# Mutating a minibinder against a DUF2750 domain protein

The target is a DUF2750 domain-containing protein from Actinomycetes.

Target sequence: MTTPSAANSARFFTEAIRDGAVWTVRDADGMPAPMNASGERAMPFWSLRTRAERVREISPEYHPFEVVSIPLDDFQTKWLPGLSRDGLKVGVNWAGARATGYDLSPEEVETRLDIERASGGHPGIKRIEGTAGSLPLRHPSA

Starting minibinder: SVEELLIRIKYFFDYLFPERGGEFRERLEAFVERLRREGLSDEEIIARARRFAREMLAEYEAEQ

This is the structural model for those sequences.
Amino acid sequence: MTTPSAANSARFFTEAIRDGAVWTVRDADGMPAPMNASGERAMPFWSLRTRAERVREISPEYHPFEVVSIPLDDFQTKWLPGLSRDGLKVGVNWAGARATGYDLSPEEVETRLDIERASGGHPGIKRIEGTAGSLPLRHPSA
Amino acid sequence: SVEELLIRIKYFFDYLFPERGGEFRERLEAFVERLRREGLSDEEIIARARRFAREMLAEYEAEQ
């Protein structure tokens, strides 16, 4: 049985990979990183704009914030390493009037994004003979 | 707290200026460290850090 928070957390990765972006919030002072009940700071991110806007609408503390997007590539290459360096957790798809949910380490988030990206890969590059069985990539493979 | 404000501001600049966040972080940290050496209270440091961030924002926007 999956709790609502667990379901929201799982959807974060599928939706972020599909859309190539994540969403967060800011105000005039910048990006919030509230301390949770365990004494850990976490910065909130959402996989859909509508998820973030819903929290803004129903959570009084989030009313004054503006929802903004971050390209997924920037999220993975700049934000996650910075959060790891600063000892912050990643709040994934927080919900409800108290804006709570799962807080994951930046390392776990990166790993799960990589897994989800690989799962979205398609065996189409194994076409029959004559496949450009060479990679579909226009760059050299990494 | 000063720590909380610094986190908010650092990631704000990472959002606004993805290629310059490290530069800004160093400037902000040096600024706050100087104020601490001068003996300013946390309340004073918070007020000045906000002003510093707004001035840097205007500077970075003008350079785009």
């Amino acid at each position: 049985m999956t709790t609502p928070s667990a379901a929201n957390s799982a959807r974060f990765f599928t939706e972020a990979i599909r859309d190539g972006a994540v969403w967060t919030v800011r105000d005039a002072d910048g990006m919030p990183a509230p301390m949770n009940a365990s004494g850990e700071r976490a910065m909130p991110f959402w996989s859909l704009r509508t998820r973030a806007e819903r929290v803004r609408e129903i959570s009084p503390e989030y009313h004054p914030f503006e929802v903004v997007s971050i390209p997924l590539d920037d999220f993975q290459t700049k934000w996650l390493p910075g959060l790891s360096r600063d000892g912050l957790k990643v709040g994934v798809n927080w919900a409800g009037a108290r804006a709570t949910g799962y807080d994951l380490s930046p390392e776990e988030v990166e790993t799960r994004l990589d897994i989800e990206r690989a799962s979205g890969g398609h065996p189409g590059i194994k076409r029959i003979e004559g496949t450009a069985g060479s990679l579909p990539l226009r760059h050299p493979s990494a | 707290s000063v720590e909380e404000l610094l986190i908010r501001i650092k990631y704000f600049f990472d959002y606004l200026f993805p290629e310059r966040g490290g530069e800004f972080r160093e400037r902000l940290e040096a600024f706050v460290e100087r104020l601490r050496r001068e003996g300013l209270s946390d309340e004073e440091i918070i007020a000045r850090a906000r002003r510093f961030a707004r001035e840097m924002l205007a500077e970075y926007e003008a350079e785009q």

Every structure and every effect on binding described here is a computational prediction, not a measurement.

## What does L5→Y/I9→A do in the binder's first helix?

Predicted binding stays about the same, so the starting design is kept. Tyrosine rests against the target's D29 as leucine did, and alanine, like isoleucine, only grazes it. Elsewhere, the binder's E19 loses its salt bridge to target K78.

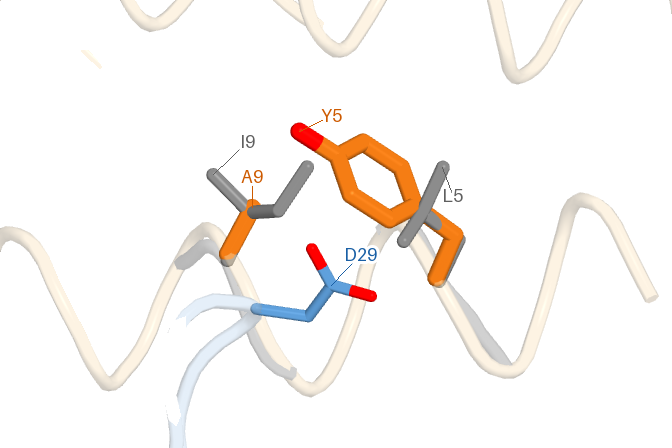
L5→Y/I9→A beside target D29, with old side chains in gray, new ones in orange and target residues in blue. In every panel, a dashed line is a polar contact in that particular model; the description keeps to bonds found in a majority of the models.

## How does F12→L, further along that helix, fare?

This variant is predicted to bind better and becomes the best design so far. Leucine lies against target R26 and G30, just as phenylalanine did, while salt bridges to target D86 and K78 disappear elsewhere. The contacts don't explain the gain, though leucine may fit more easily beside the target's loop.

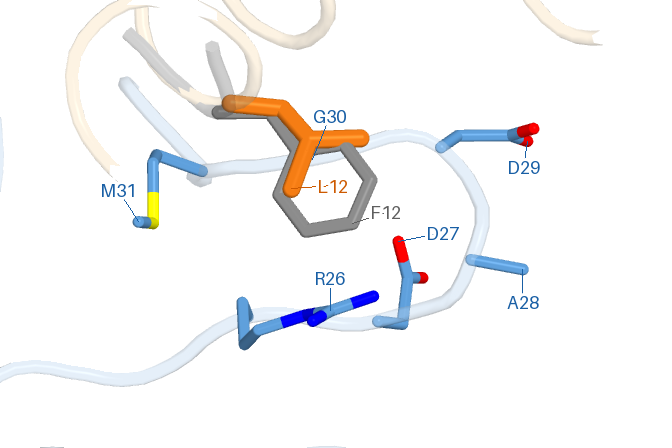
F12→L beside the target stretch from R26 to M31.

## What happens with E4→W/R8→L/I9→H?

The variant is predicted to bind worse, and its placement becomes uncertain. Previously, the binder's E4 touched target R41, I9 made a backbone hydrogen bond to target D29, and R8 lay along that loop, salt-bridged to target D27. Leucine cannot replace that charge pairing, but any of these mutations could be responsible.

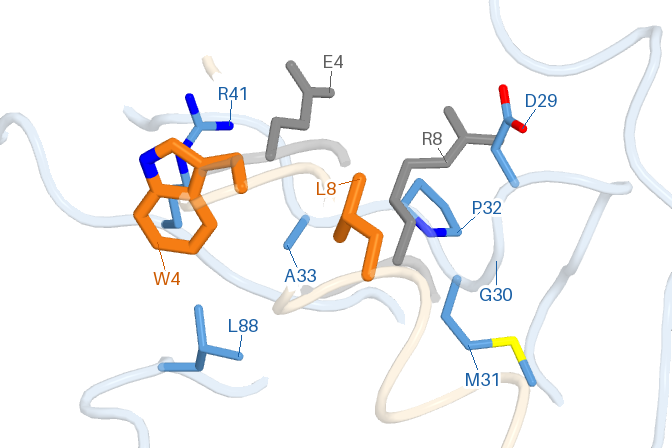
R8→L and E4→W with target D29 to A33, R41 and L88.

## What does Y15→V change?

Predicted binding is far worse, with no reliable bound structure. The binder's Y15, late in the first helix, sits against target M31, V68 and W79. Valine is hydrophobic but probably too short to reach across this patch.

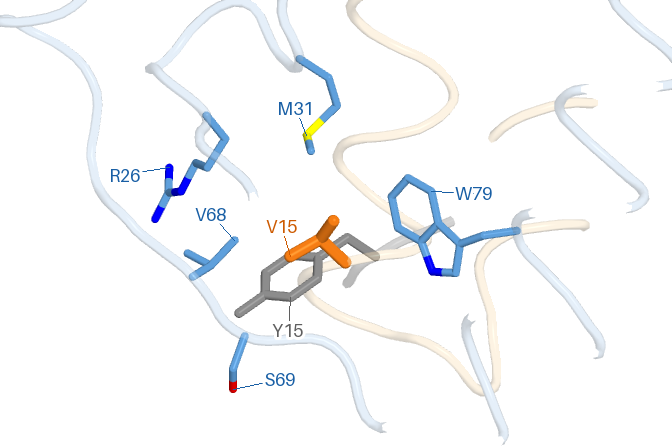
Y15→V facing target R26, M31, V68 and W79.

## How does K10→R compare?

It is predicted to bind about as well, so lysine stays. The binder's K10 only brushes target D86, whereas arginine forms a salt bridge with it. An added charge pair need not improve a design.

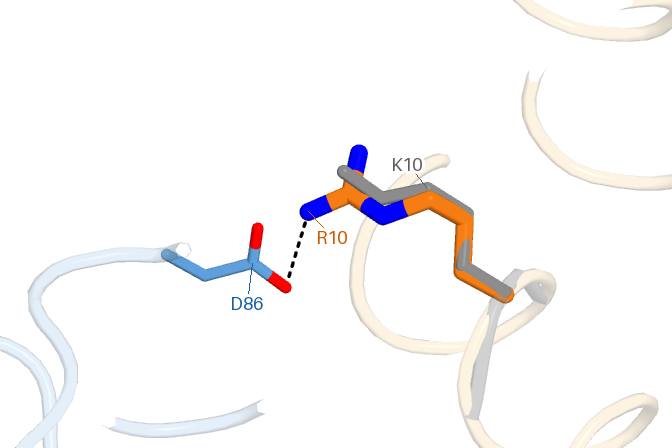
K10→R near target D86, with the old binder laid onto the new pose.

## What about Y15→R?

This variant is predicted to bind far worse and finds no convincing position on the target. Arginine has the length that valine lacks, but its charge probably suits the target's nonpolar M31, V68 and W79 much less than tyrosine's ring does.

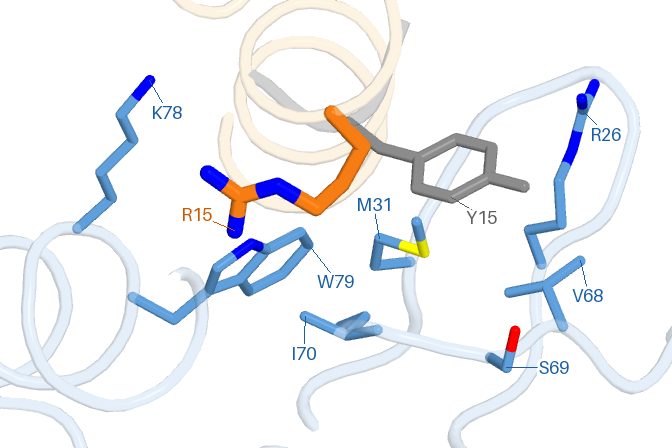
Y15→R laid onto the earlier design's pose, near target M31, V68 and W79.

## And Y15→F?

Predicted binding is essentially unchanged, and tyrosine is retained. Phenylalanine keeps the contacts with target M31, V68 and W79 and also reaches R26 and I70. Alongside the valine and arginine results, this suggests that the aromatic ring matters and the hydroxyl is dispensable.

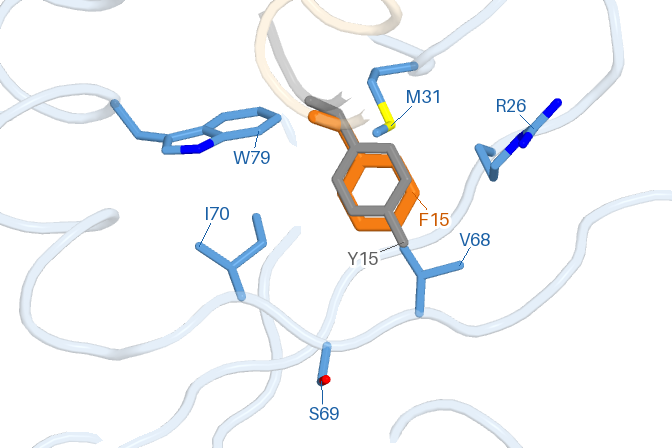
Y15→F among target R26, M31, V68, I70 and W79.

## What comes of Y11→V/L12→S?

The pair is predicted to bind far worse, leaving no trustworthy pose. The binder's Y11 had nestled among target M31, M43, W79, L83 and L88, hydrogen bonding to D86 and the backbone of G82 and L83. Valine offers neither the ring nor the hydroxyl. Serine also removes the nonpolar bulk that met target R26 and G30, so the two effects cannot be separated.

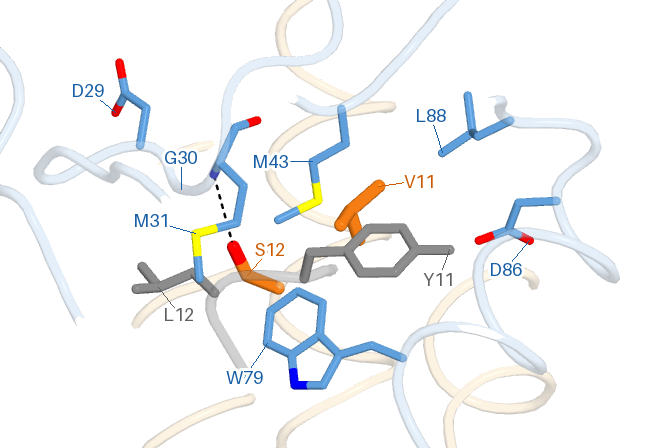
Y11→V/L12→S with target G30, M31, M43, W79, D86 and L88.

## How does Y15→F/R36→K fare?

It comes out about level in predicted binding, and neither mutation is kept. Phenylalanine again covers tyrosine's patch and adds target I70. Binder position 36, in the second helix, makes no lasting target contact with either side chain.

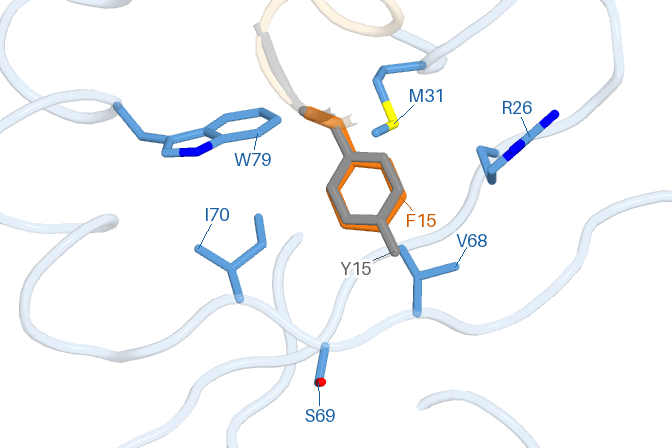
Y15→F against target M31, V68, I70 and W79.

## What is the effect of I7→A?

The binder is predicted to bind far worse and can no longer be placed with confidence. Its I7, in the first helix, had leaned on target L88. That contact looks modest, but trimming it to a methyl group probably removes important hydrophobic packing.

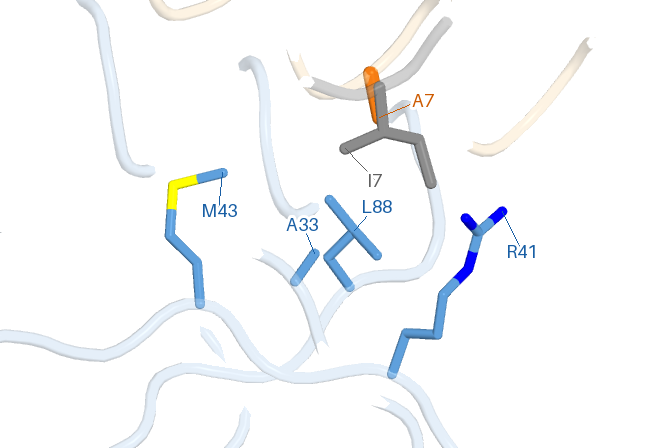
I7→A near target A33, R41, M43 and L88.

## What does I9→Y/E59→R do?

This variant is predicted to bind better, so both mutations join L12 in the best design so far. Where isoleucine made a backbone hydrogen bond, Y9 both lies against target D29 and hydrogen bonds to it. The binder's R8 gains a hydrogen bond to the backbone of D29, while its L5 and R50 stop packing there. Position 59, in the third helix, has no stable target contact before or after, making Y9 the likelier, though unproven, contributor.

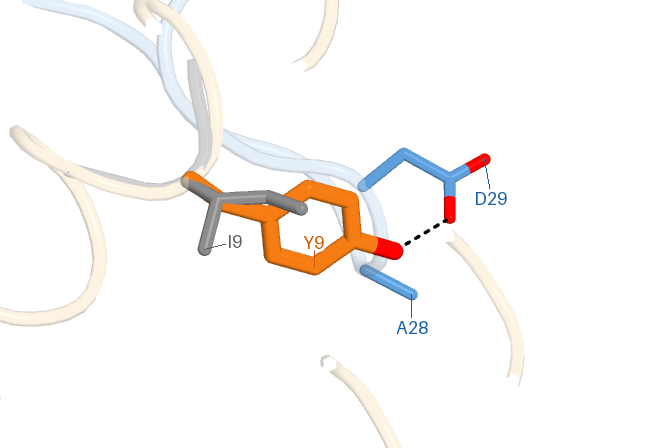
I9→Y beside target A28 and D29.

## How does L12→V compare?

Predicted binding is far worse. Valine still meets target R26 and G30, so the contacts alone don't account for the drop. Its shorter, beta-branched side chain may fill the space poorly or favor the helix less than leucine does.

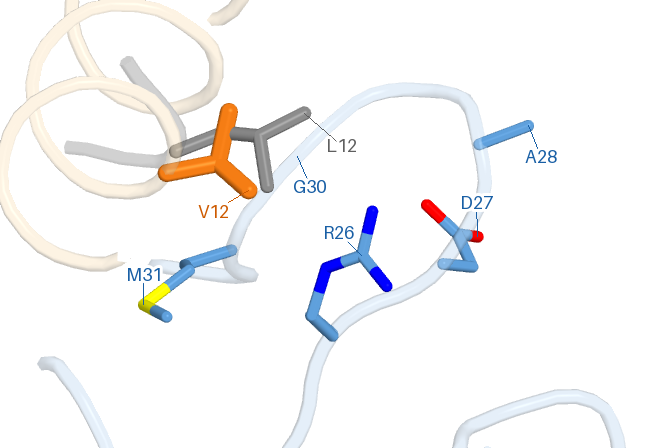
L12→V near target R26, G30 and M31.

## What happens with I7→T/Y9→I?

The variant is predicted to bind far worse. Threonine only skims target L88, where isoleucine sat snugly, and I9 gives up tyrosine's hydrogen bond and most of its contact with target D29. The binder's R8 also loses its bond to the D29 backbone, and target R41 switches its salt bridge from binder E3 to E4.

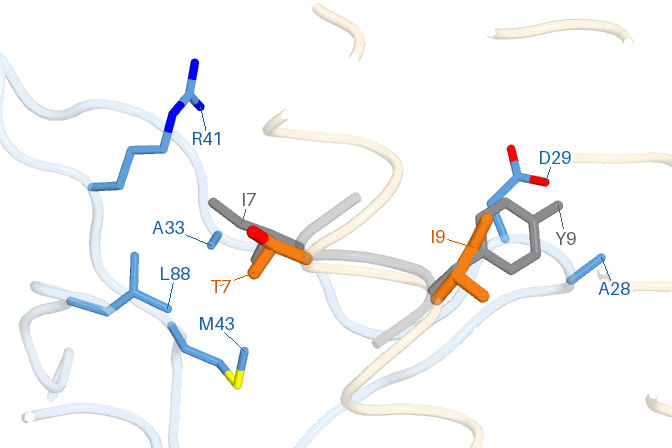
I7→T/Y9→I with target D29, R41, M43 and L88.

## What does I7→T do alone?

It is predicted to bind worse than the best design so far. Contact with target L88 again fades, and binder E3 loses its salt bridge to target R41. As with alanine, the likely problem is too little hydrophobic bulk. The drop is milder than with Y9→I included, suggesting that tyrosine helps in this background.

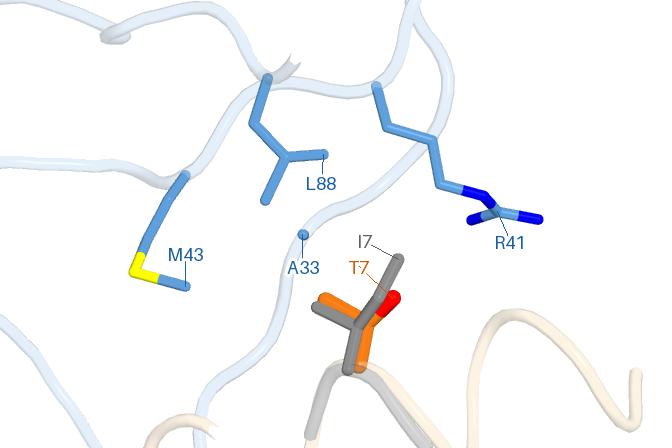
I7→T facing target A33, R41, M43 and L88.

## What comes of L12→W/P18→Y?

Predicted binding is far worse, despite added contacts. Tryptophan reaches target M31 as well as R26 and G30. In the binder's loop, Y18 makes a backbone hydrogen bond to target K78, which proline hardly met. Tryptophan may crowd the site, or losing proline may loosen the loop, but the contacts don't settle it.

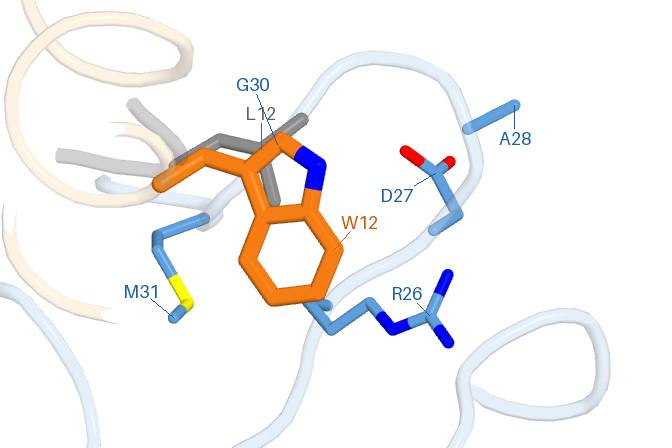
L12→W beside target R26, G30 and M31.

## How does R8→D/Y9→E/R54→I fare?

This variant is predicted to bind far worse, with no dependable bound arrangement. Before, the binder's R8 paired with target D27, while its Y9 and third-helix R54 engaged target D29. Removing positive charges and adding negative ones beside this acidic loop plausibly causes repulsion, though no single mutation can be blamed.

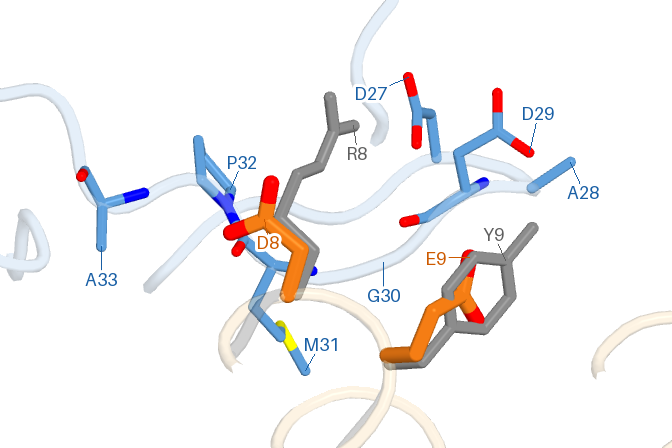
R8→D and Y9→E laid onto the earlier design's pose, beside target D27 to A33.

## What is the effect of Y9→I/D14→L/G22→E?

The variant is predicted to bind far better and becomes the best design so far. Neither D14 nor G22 had a consistent target contact. Now L14, in the first helix, rests against target K78 and W79, and E22, in the second, forms a salt bridge with target R85. Leucine plausibly suits the tryptophan ring and lysine's hydrocarbon stem better than aspartate does.

Elsewhere, binder Y15 reaches target R26, binder E19 pairs with target K78, and binder R25 hydrogen bonds to the backbone of target G82. These gains apparently outweigh losing Y9's hold on target D29 and R8's hydrogen bonds to the backbone of target D29 and M31. The separate contributions of L14 and E22 are unknown.

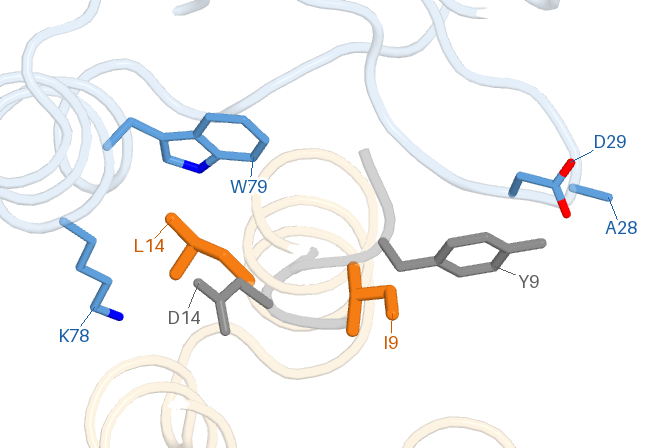
Y9→I and D14→L with target A28, D29, K78 and W79.

## What does S1→Y/R8→N change?

It is predicted to bind worse and is not kept. Asparagine hydrogen bonds to the backbone of target M31 but gives up arginine's salt bridge with target D27. At the binder's tip, tyrosine loses serine's faint contact with target R41, which now pairs with binder E4. The missing bridge to D27 is a plausible cause, although R8→N is not tested alone.

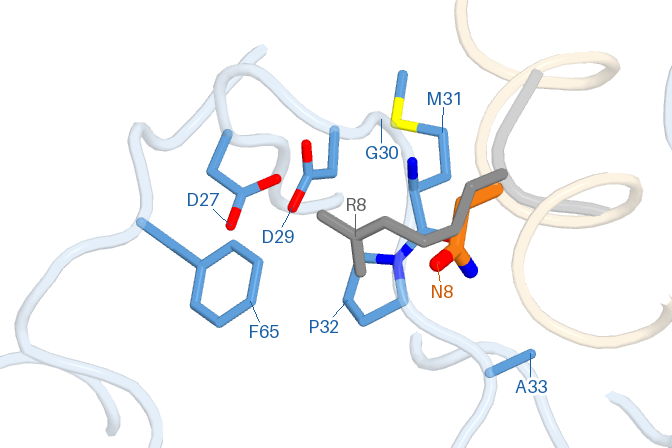
R8→N near target D27, G30, M31 and F65.

## The design with F12→L/D14→L/G22→E/E59→R

The best design overall carries these four mutations, with position 9 back at isoleucine. It is predicted to bind far better than the start, and its interface is modelled with confidence.

Final minibinder: SVEELLIRIKYLFLYLFPERGEEFRERLEAFVERLRREGLSDEEIIARARRFAREMLARYEAEQ

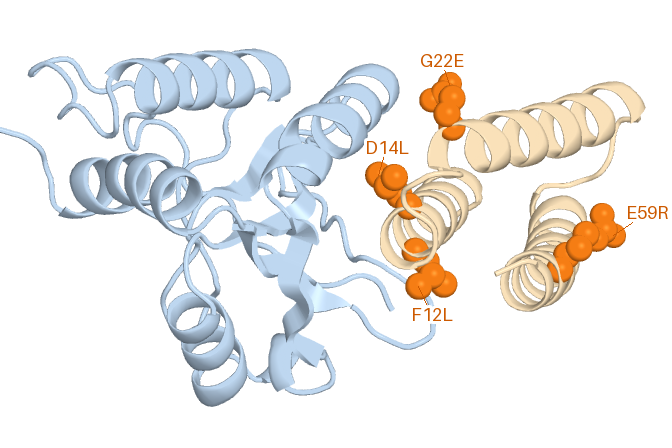
The final complex, with the target pale blue, the binder pale orange and side chains that differ from the start as orange spheres.

## What does this target want from a binder?

The predictions favor a hydrophobic face on the binder's first helix: isoleucine at 7 against target L88, leucine at 12 against target G30, and tyrosine or phenylalanine at 15 over target M31, V68 and W79. Between them, binder Y11 combines ring packing with hydrogen bonds to target G82, L83 and D86, though it is never mutated alone.

Around that core, they favor complementary charge, with binder R8 facing target D27, binder K10 and R25 facing target D86, and binder E19 facing target K78. Leucine at 14 and glutamate at 22, introduced together, extend the interface along the target helix bearing K78, W79 and R85.

They disfavor alanine or threonine at 7, valine at 12, and valine or arginine at 15. Variants that replace R8, put acids beside the target's acidic loop, or place serine or tryptophan at 12 also fare worse, although that evidence comes only from combined mutations.